# Nanobody designs against a bacterial acetyltransferase

The surface covered on this bacterial acetyltransferase ran from a helical stretch near the C-terminus, across neighbouring strands and a loop, to the tail of the chain. The binder was a 121-residue nanobody. Every structure and binding outcome described here was computed, not measured.

Target sequence: MSEPTITDVPEQHRYEISVDGVRAGLAAYHDSGDQRDFHHTEIDKAFGGQGLASKLIAYALADTKAAGKQIVPSCSFVEAYVAKHPEYAAQ

Starting nanobody: QVQLVESGGGLVQAGGSLRLSCAASGFTVSSSTSRWYRQAPGKEREWVAAITSRGSETYYADSVKGRFTISRDNAKNTVYLQMNSLKPEDTAVYYCNVLYRTSSGRFLYYWGQGTQVTVSA

Structure prediction before any mutation:
Amino acid sequence: MSEPTITDVPEQHRYEISVDGVRAGLAAYHDSGDQRDFHHTEIDKAFGGQGLASKLIAYALADTKAAGKQIVPSCSFVEAYVAKHPEYAAQ
Amino acid sequence: QVQLVESGGGLVQAGGSLRLSCAASGFTVSSSTSRWYRQAPGKEREWVAAITSRGSETYYADSVKGRFTISRDNAKNTVYLQMNSLKPEDTAVYYCNVLYRTSSGRFLYYWGQGTQVTVSA
């Protein structure tokens, strides 16, 4: 089983996660000043149940924090992730 | 104008219960993530619990799991923290915290003023 690949695709305003060259999901964002608003997360049904959404969001939030941007957790998956990982809560 | 008012704190003996309230005005709590934090004298503020904007997903710090329950009453625009089996180490000022979108479109984490909880041995 191949490790998933996660990339930022800034021209599409999203992070993408792929498995064996097939896009399995995305985390869409909107930047406004120093804030990155994660408003939509999706994983293709064919790839469900493999923890890919958590991997995608873990990467995306770490990358966003390293870029010095404030994380705004608008979509429900990112909200839940930030609630469980207090290092990303309340800035 | 956005306001958050915590209430329900007080003095309680170990093993007792308290229910904290965080009443919001100027925005709807069901449209934002709400959190409780606490801070004891001389210690760092620590996260306690969270409830997501879209529903019943709730999360807790390990130190309070099974004893504390976060909930929301949308009709009263209020977030609650039910604290059971209280211990002296739960003594702290408790703060509610919400994500708020300003009229300019920026998101801010907004804090209440806090309510004191004191648990005597």
């Amino acid at each position: 089983m191949s490790e998933p690949t996660i990339t930022d695709v800034p021209e599409q305003h999203r992070y993408e996660i792929s498995v064996d060259g097939v896009r399995a999901g995305l985390a869409a964002y909107h930047d406004s000043g120093d804030q990155r608003d994660f408003h939509h997360t999706e994983i293709d049904k064919a790839f469900g149940g493999q923890g890919l959404a958590s991997k995608l969001i873990a990467y995306a939030l770490a990358d966003t924090k390293a870029a010095g941007k404030q994380i705004v957790p608008s979509c429900s998956f990112v909200e839940a992730y930030v609630a469980k990982h207090p290092e990303y809560a309340a800035q | 104008q956005v306001q958050l008012v915590e209430s329900g704190g007080g003095l309680v003996q170990a093993g007792g219960s308290l229910r904290l309230s965080c009443a919001a005005s100027g925005f709807t709590v069901s449209s934002s993530t709400s959190r409780w934090y606490r801070q004891a004298p001389g210690k760092e503020r620590e996260w306690v619990a969270a409830i997501t904007s879209r529903g019943s997903e709730t999360y807790y710090a390990d130190s309070v799991k099974g004893r504390f329950t976060i909930s929301r009453d949308n009709a009263k625009n209020t977030v609650y923290l039910q604290m059971n089996s209280l211990k002296p180490e739960d003594t702290a000022v408790y703060y509610c915290n919400v994500l708020y979108r300003t009229s300019s479109g920026r998101f801010l984490y907004y804090w209440g003023q806090g309510t004191q909880v004191t648990v005597s041995a």

Numbering is sequential along each chain and follows no antibody scheme. The target's helical part presented E79, A80, V82, A83, K84, P86 and Y88. Its strands supplied Q35, D37, Q70, V72 and P73, with D34 in a loop and A89, A90 and Q91 in the tail. Each design was built from and compared with the incumbent, the best design so far.

## 1. G55L

G55L, in CDR2, scored above the starting design and became the incumbent. The start had no reliable pose, whereas this design did, although L55 itself made no lasting contact with the target. Replacing a flexible glycine may have restricted the loop's shape.

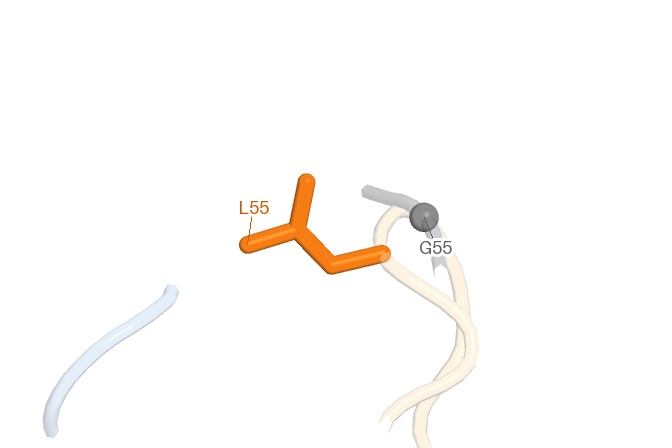
G55L, with no target residue near enough to draw; close-ups show the old side chain in gray, the new one in orange and target residues in blue. Each close-up shows one of several predicted models, with close polar atoms joined by dashes; some don't hold up in repeat predictions, and the text doesn't count them.

## 2. F107Y

F107Y, in CDR3, was predicted to weaken binding greatly and was dropped. F107 had rested against target V72 and hydrogen-bonded through its backbone to target Q35. Tyrosine added only a hydroxyl, yet the nanobody could no longer be placed with confidence, leaving no new contacts to explain the loss.

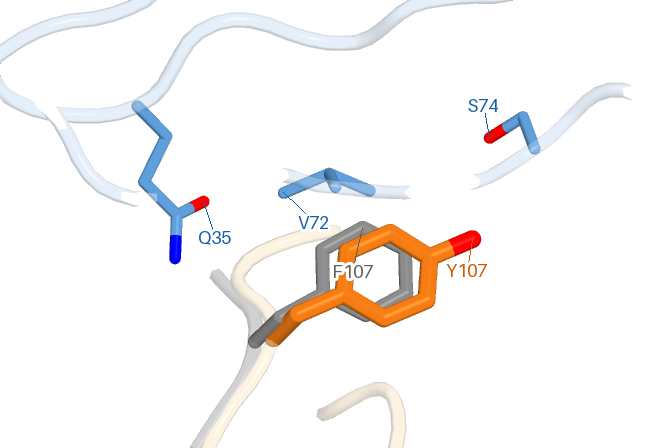
F107Y beside target Q35, V72 and S74.

## 3. R35S, G105P and R106I

R35S in CDR1, with G105P and R106I in CDR3, scored far below the incumbent. Binder R35 had lain against target A89, G105 had grazed target Q35, and R106 had contacted Q35 and formed a salt bridge with target D34. No dependable pose remained. The lost charge pair or the rigid proline might have contributed, but the changes were not separated.

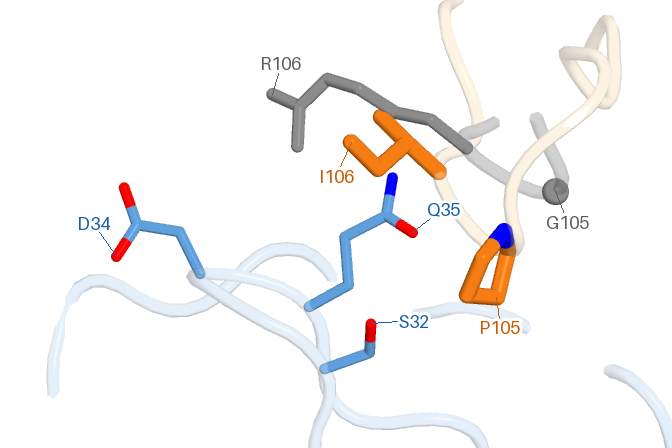
R106I and G105P near target S32, D34 and Q35.

## 4. T58A, R101K and F107Y

With T58A in CDR2 and R101K and F107Y in CDR3, the design was expected to be a stronger binder, and all three changes were carried forward. Positions 58 and 101 had no persistent target contact before or after. Y107 kept phenylalanine's backbone bond to target Q35 and its contact with V72. Since F107Y alone had fared badly, its effect apparently depended on its companions, in a way the contacts did not reveal.

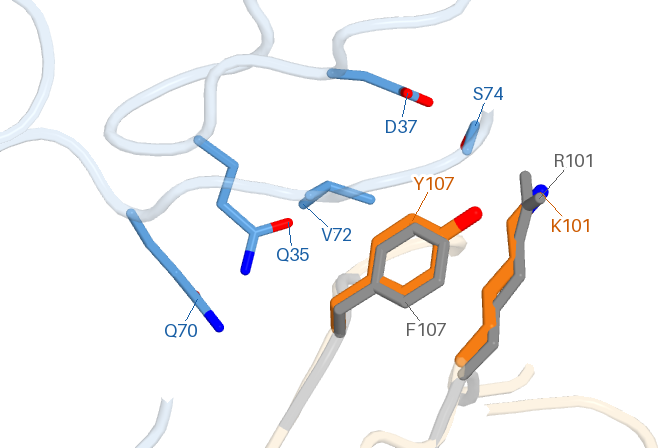
F107Y and R101K with target Q35, D37, Q70, V72 and S74.

## 5. Y100A

Y100A, in CDR3, was predicted to strengthen binding and joined the incumbent. Neither side chain engaged the target steadily, so any benefit from removing the ring was probably indirect, perhaps through loop conformation.

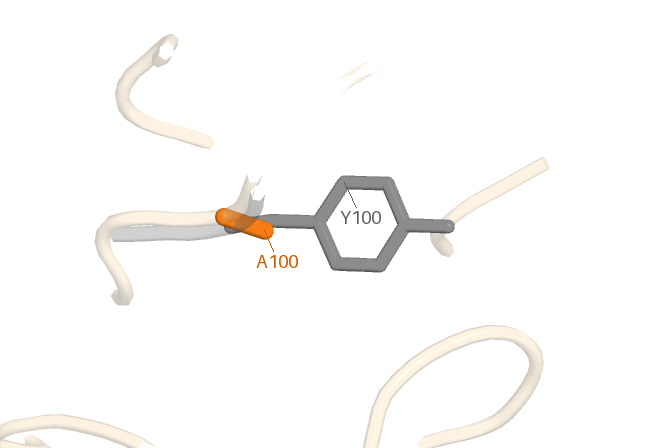
Y100A, with no target residue close enough to show.

## 6. S32A

S32A, in CDR1, scored level with the incumbent and was not kept. Both residues only brushed target E79, suggesting that the serine hydroxyl contributed little. Binder Y37 gained packing against target A90, to no evident benefit.

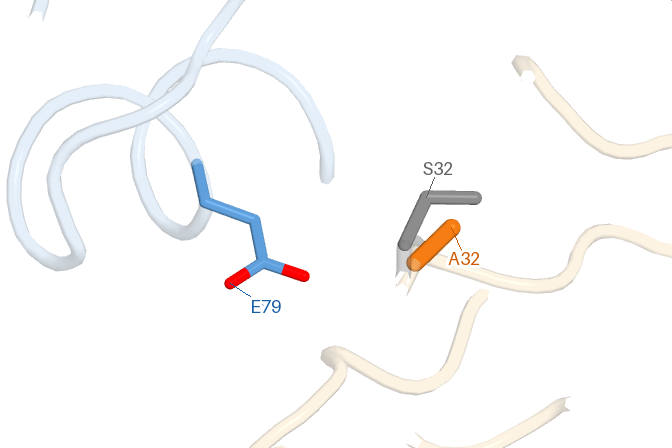
S32A next to target E79.

## 7. Y59Q

The CDR2 change Y59Q was expected to give a much weaker binder. Tyrosine had covered target A83 and K84, while glutamine reached only K84. Binder Y37 also lost its hydrogen bond to the backbone of target A90, although L99 gained contact with target P73. A broad ring probably suited the alanine methyl and lysine's hydrocarbon stem better than a flexible amide did.

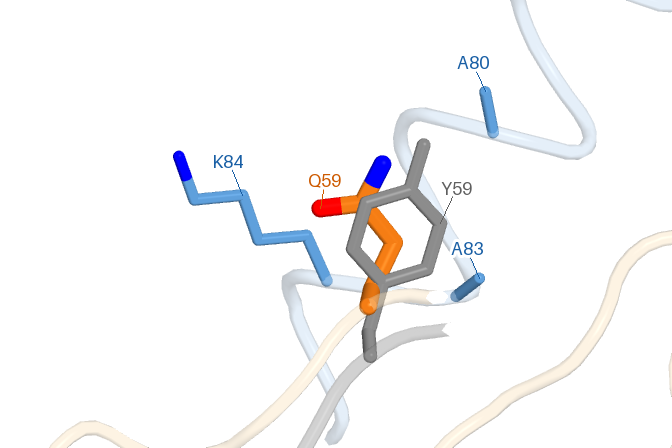
Y59Q facing target A80, A83 and K84.

## 8. Y107H

Y107H, in CDR3, left predicted binding about the same, so tyrosine stayed. Histidine preserved the backbone bond to target Q35 and the packing against V72. A smaller ring seemed sufficient here, and the main-chain bond did not require tyrosine.

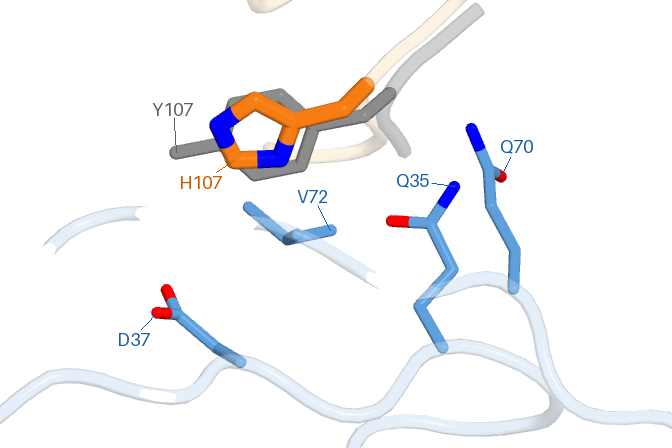
Y107H among target Q35, D37, Q70 and V72.

## 9. T33N, R106Q and Y109Q

Combining T33N in CDR1 with R106Q and Y109Q in CDR3 was predicted to weaken binding sharply. T33 had hydrogen-bonded to target E79, R106 had paired with target D34, and Y109 had lain over target A89 and A90. No credible pose survived. Disturbing separate parts of the interface at once may explain this, but no single change could be blamed.

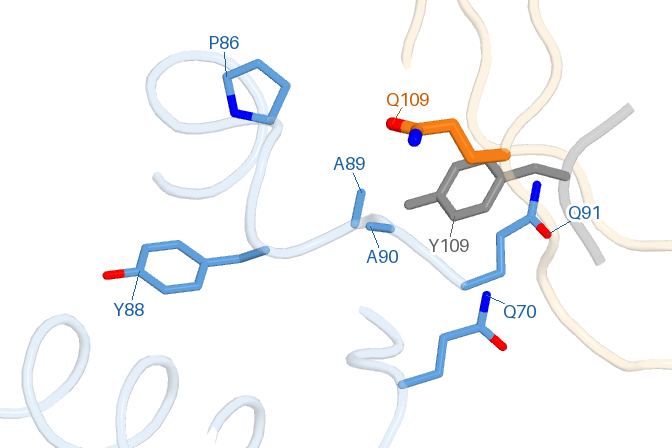
Y109Q with target Q70, P86 and Y88 through Q91.

## 10. A50Y, Y59W and Y107F

A50Y and Y59W in CDR2, together with Y107F in CDR3, scored far below the incumbent. A50 had touched target A83, and the larger Y50 also reached E79 and A80. W59 lost tyrosine's hold on target A83 and K84, while F107 kept the old contacts and added a backbone bond to target Q70.

The pose shifted. Binder Y37 moved its hydrogen bond from target A90 to A83, R35 left target A89, and T33 lost its backbone bond to target E79. Extra bulk against the helix may have displaced the nanobody.

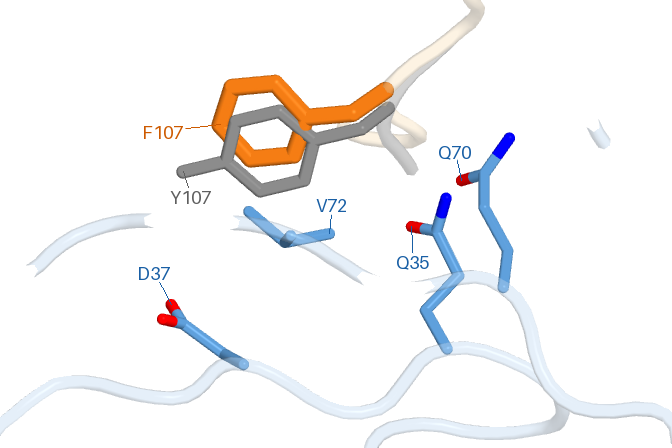
Y107F alongside target Q35, D37, Q70 and V72.

## 11. Y109F

Y109F, in CDR3, scored about even with the incumbent and was set aside. Phenylalanine covered target A89 and A90 as tyrosine had, and binder Y37 added packing on A90. The hydroxyl appeared dispensable against these small nonpolar residues.

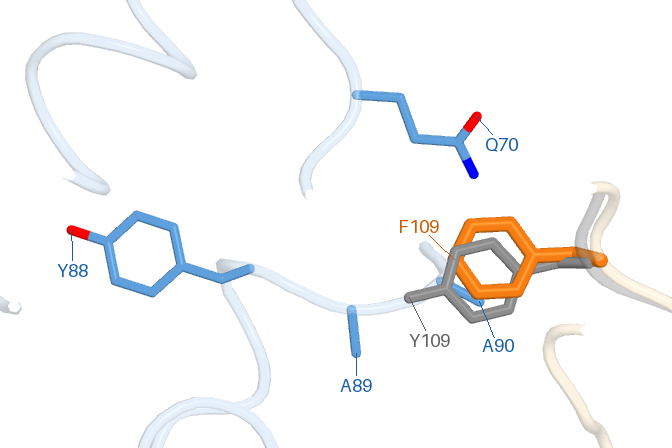
Y109F near target Q70, Y88, A89 and A90.

## 12. S32V

S32V, in CDR1, made no appreciable difference to predicted binding and was not adopted. Valine, like serine, merely skimmed target E79. Neighbouring T33 lost its backbone bond to E79 but kept its side-chain bond, suggesting that the former could be spared.

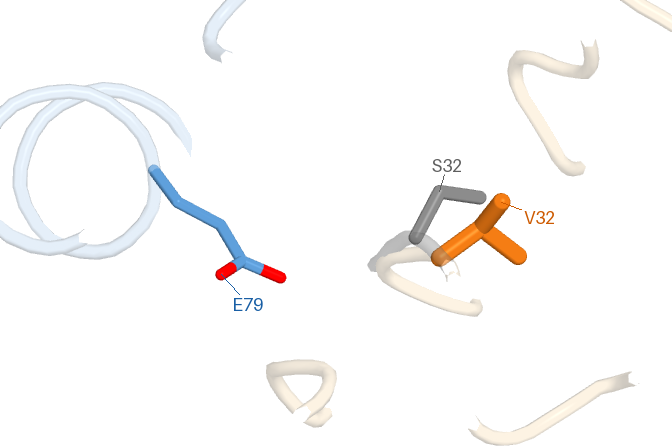
S32V beside target E79.

## 13. S32A, T33S and L99Y

The design with S32A and T33S in CDR1 and L99Y in CDR3 was expected to be a far weaker binder. Position 32 still hardly met target E79, and S33 kept the backbone bond to E79 but lost the side-chain bond. L99 had grazed target Q70 and P73, whereas Y99 pressed on P73 and bonded to the backbone of I71.

Binder R54 gained a bond to the backbone of target S74, but Y37 lost its bond to target A90, W111 left A90, and Y59 left target A83. The new contacts apparently did not make up for the old. S32A had been neutral alone, which pointed toward T33S, L99Y or the combination.

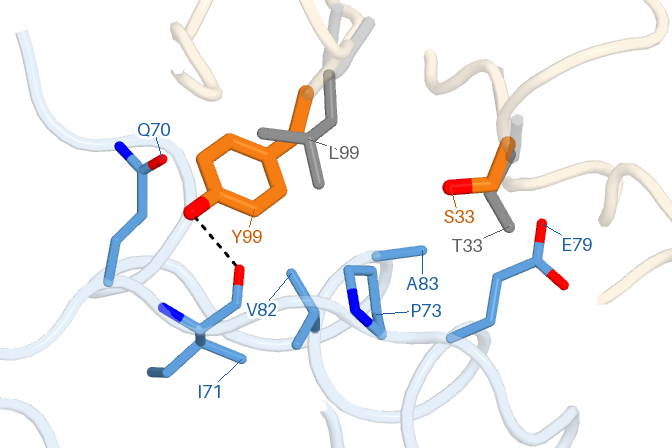
L99Y and T33S near target I71, P73 and E79, with the old binder laid onto the new pose.

## 14. S32R

S32R, in CDR1, scored on a par with the incumbent, which stood. Despite its positive charge, arginine stayed as marginal to target E79 as serine had been and formed no salt bridge. Added packing of binder Y37 on target A90 again brought no clear gain.

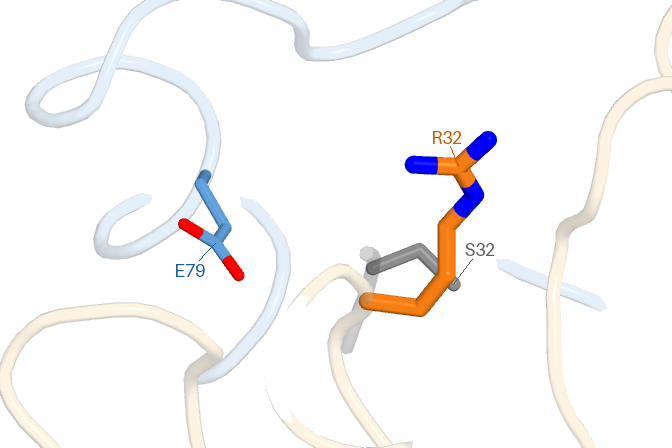
S32R with target E79.

## 15. R35N

R35N, in CDR1, was predicted to weaken binding. Arginine had leaned on target A89, but asparagine made no steady contact, and binder Y37 lost its bond to target A90. Arginine's length probably let it reach the tail and support that nearby bond.

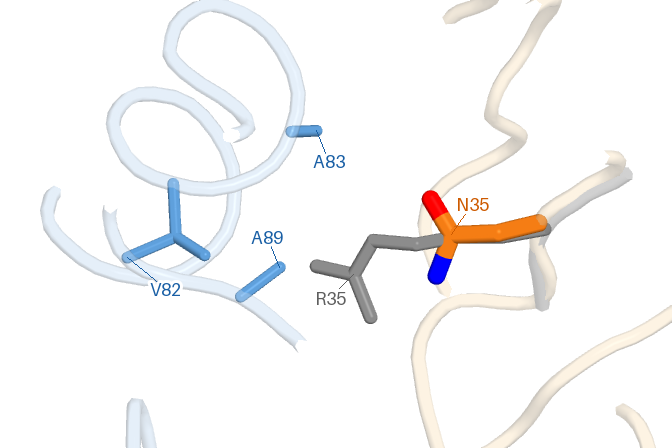
R35N opposite target V82, A83 and A89.

## 16. T33R

The CDR1 change T33R scored far below the incumbent. Threonine had hydrogen-bonded to target E79 through both backbone and side chain. Arginine only lay against E79 and bonded to target S74 instead, while the bond from binder Y37 to target A90 disappeared. A short, well-placed hydroxyl seemed to suit this glutamate better than a long, oppositely charged side chain.

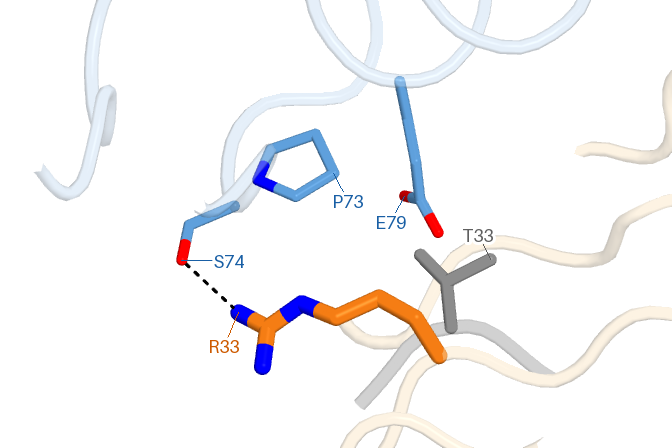
T33R near target P73, S74 and E79, with the old binder overlaid on the new pose.

## 17. T33S, R54L and Y107P

Together, T33S in CDR1, R54L in CDR2 and Y107P in CDR3 were predicted to weaken binding severely. S33 touched target E79 without threonine's hydrogen bonds. Position 54 remained peripheral, brushing target S76 as well as E79. P107 retained the backbone bond to target Q35 and packed against Q35 and V72. Binder L99 gained contact with target P73, but Y37 lost its bond to target A90. The missing hydrogen bonds were a plausible cause, though no change was isolated.

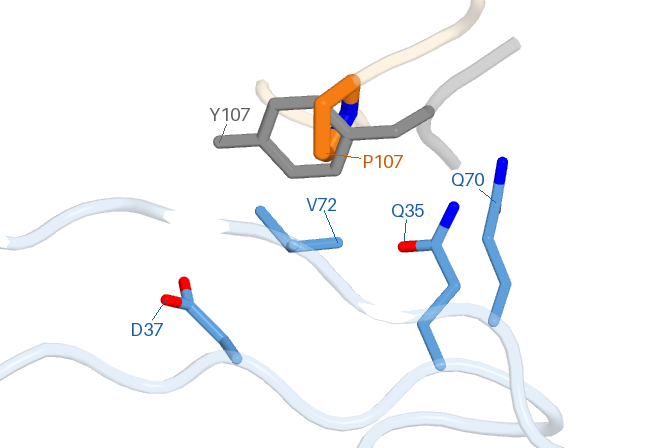
Y107P with target Q35, D37, Q70 and V72.

## The final design

Design 5 was the best overall, carrying G55L, T58A, Y100A, R101K and F107Y. It scored far above the start and had a confidently predicted interface. Of the changed residues, only Y107 steadily contacted the target, so the gains were probably largely indirect.

Final sequence: QVQLVESGGGLVQAGGSLRLSCAASGFTVSSSTSRWYRQAPGKEREWVAAITSRLSEAYYADSVKGRFTISRDNAKNTVYLQMNSLKPEDTAVYYCNVLAKTSSGRYLYYWGQGTQVTVSA

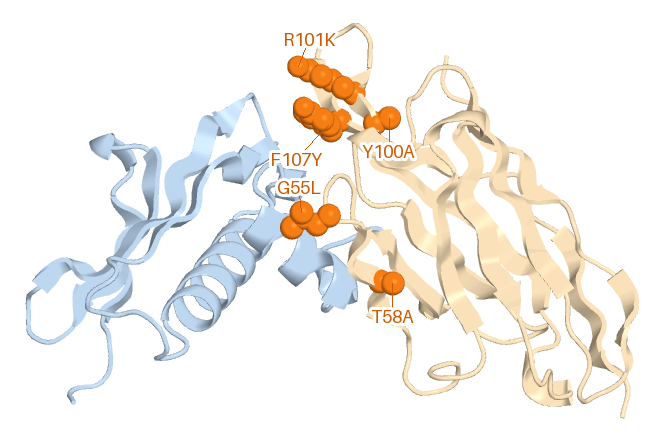
The whole final complex, with the target pale blue, the binder pale orange and side chains differing from the start as orange spheres.

## What this target wants from a binder

Along the target helix, the predictions favored threonine at binder position 33, hydrogen-bonded to target E79, and tyrosine at 59, spread over target A83 and K84. Every design replacing either scored far lower. Binder T52 and S53 also engaged E79, and W47 met target P86, but these were never varied. The small A50 fitted against target A83 and was enlarged only alongside other changes.

At the target's tail, the predictions favored the long binder R35 and an aromatic ring at 109, with framework Y37 and W111 against A90. The bond from Y37 to the A90 backbone was missing from every lower-scoring design that retained a pose. Near the strands, binder R106 paired with target D34, while position 107 offered its backbone to target Q35 and a ring to V72, with tyrosine and histidine comparable in the final background.

Binder position 32 tolerated varied side chains without gain. The predictions argued against shortening R35, putting arginine at 33 to match the target's charge, or replacing several interface residues at once, even when new contacts appeared.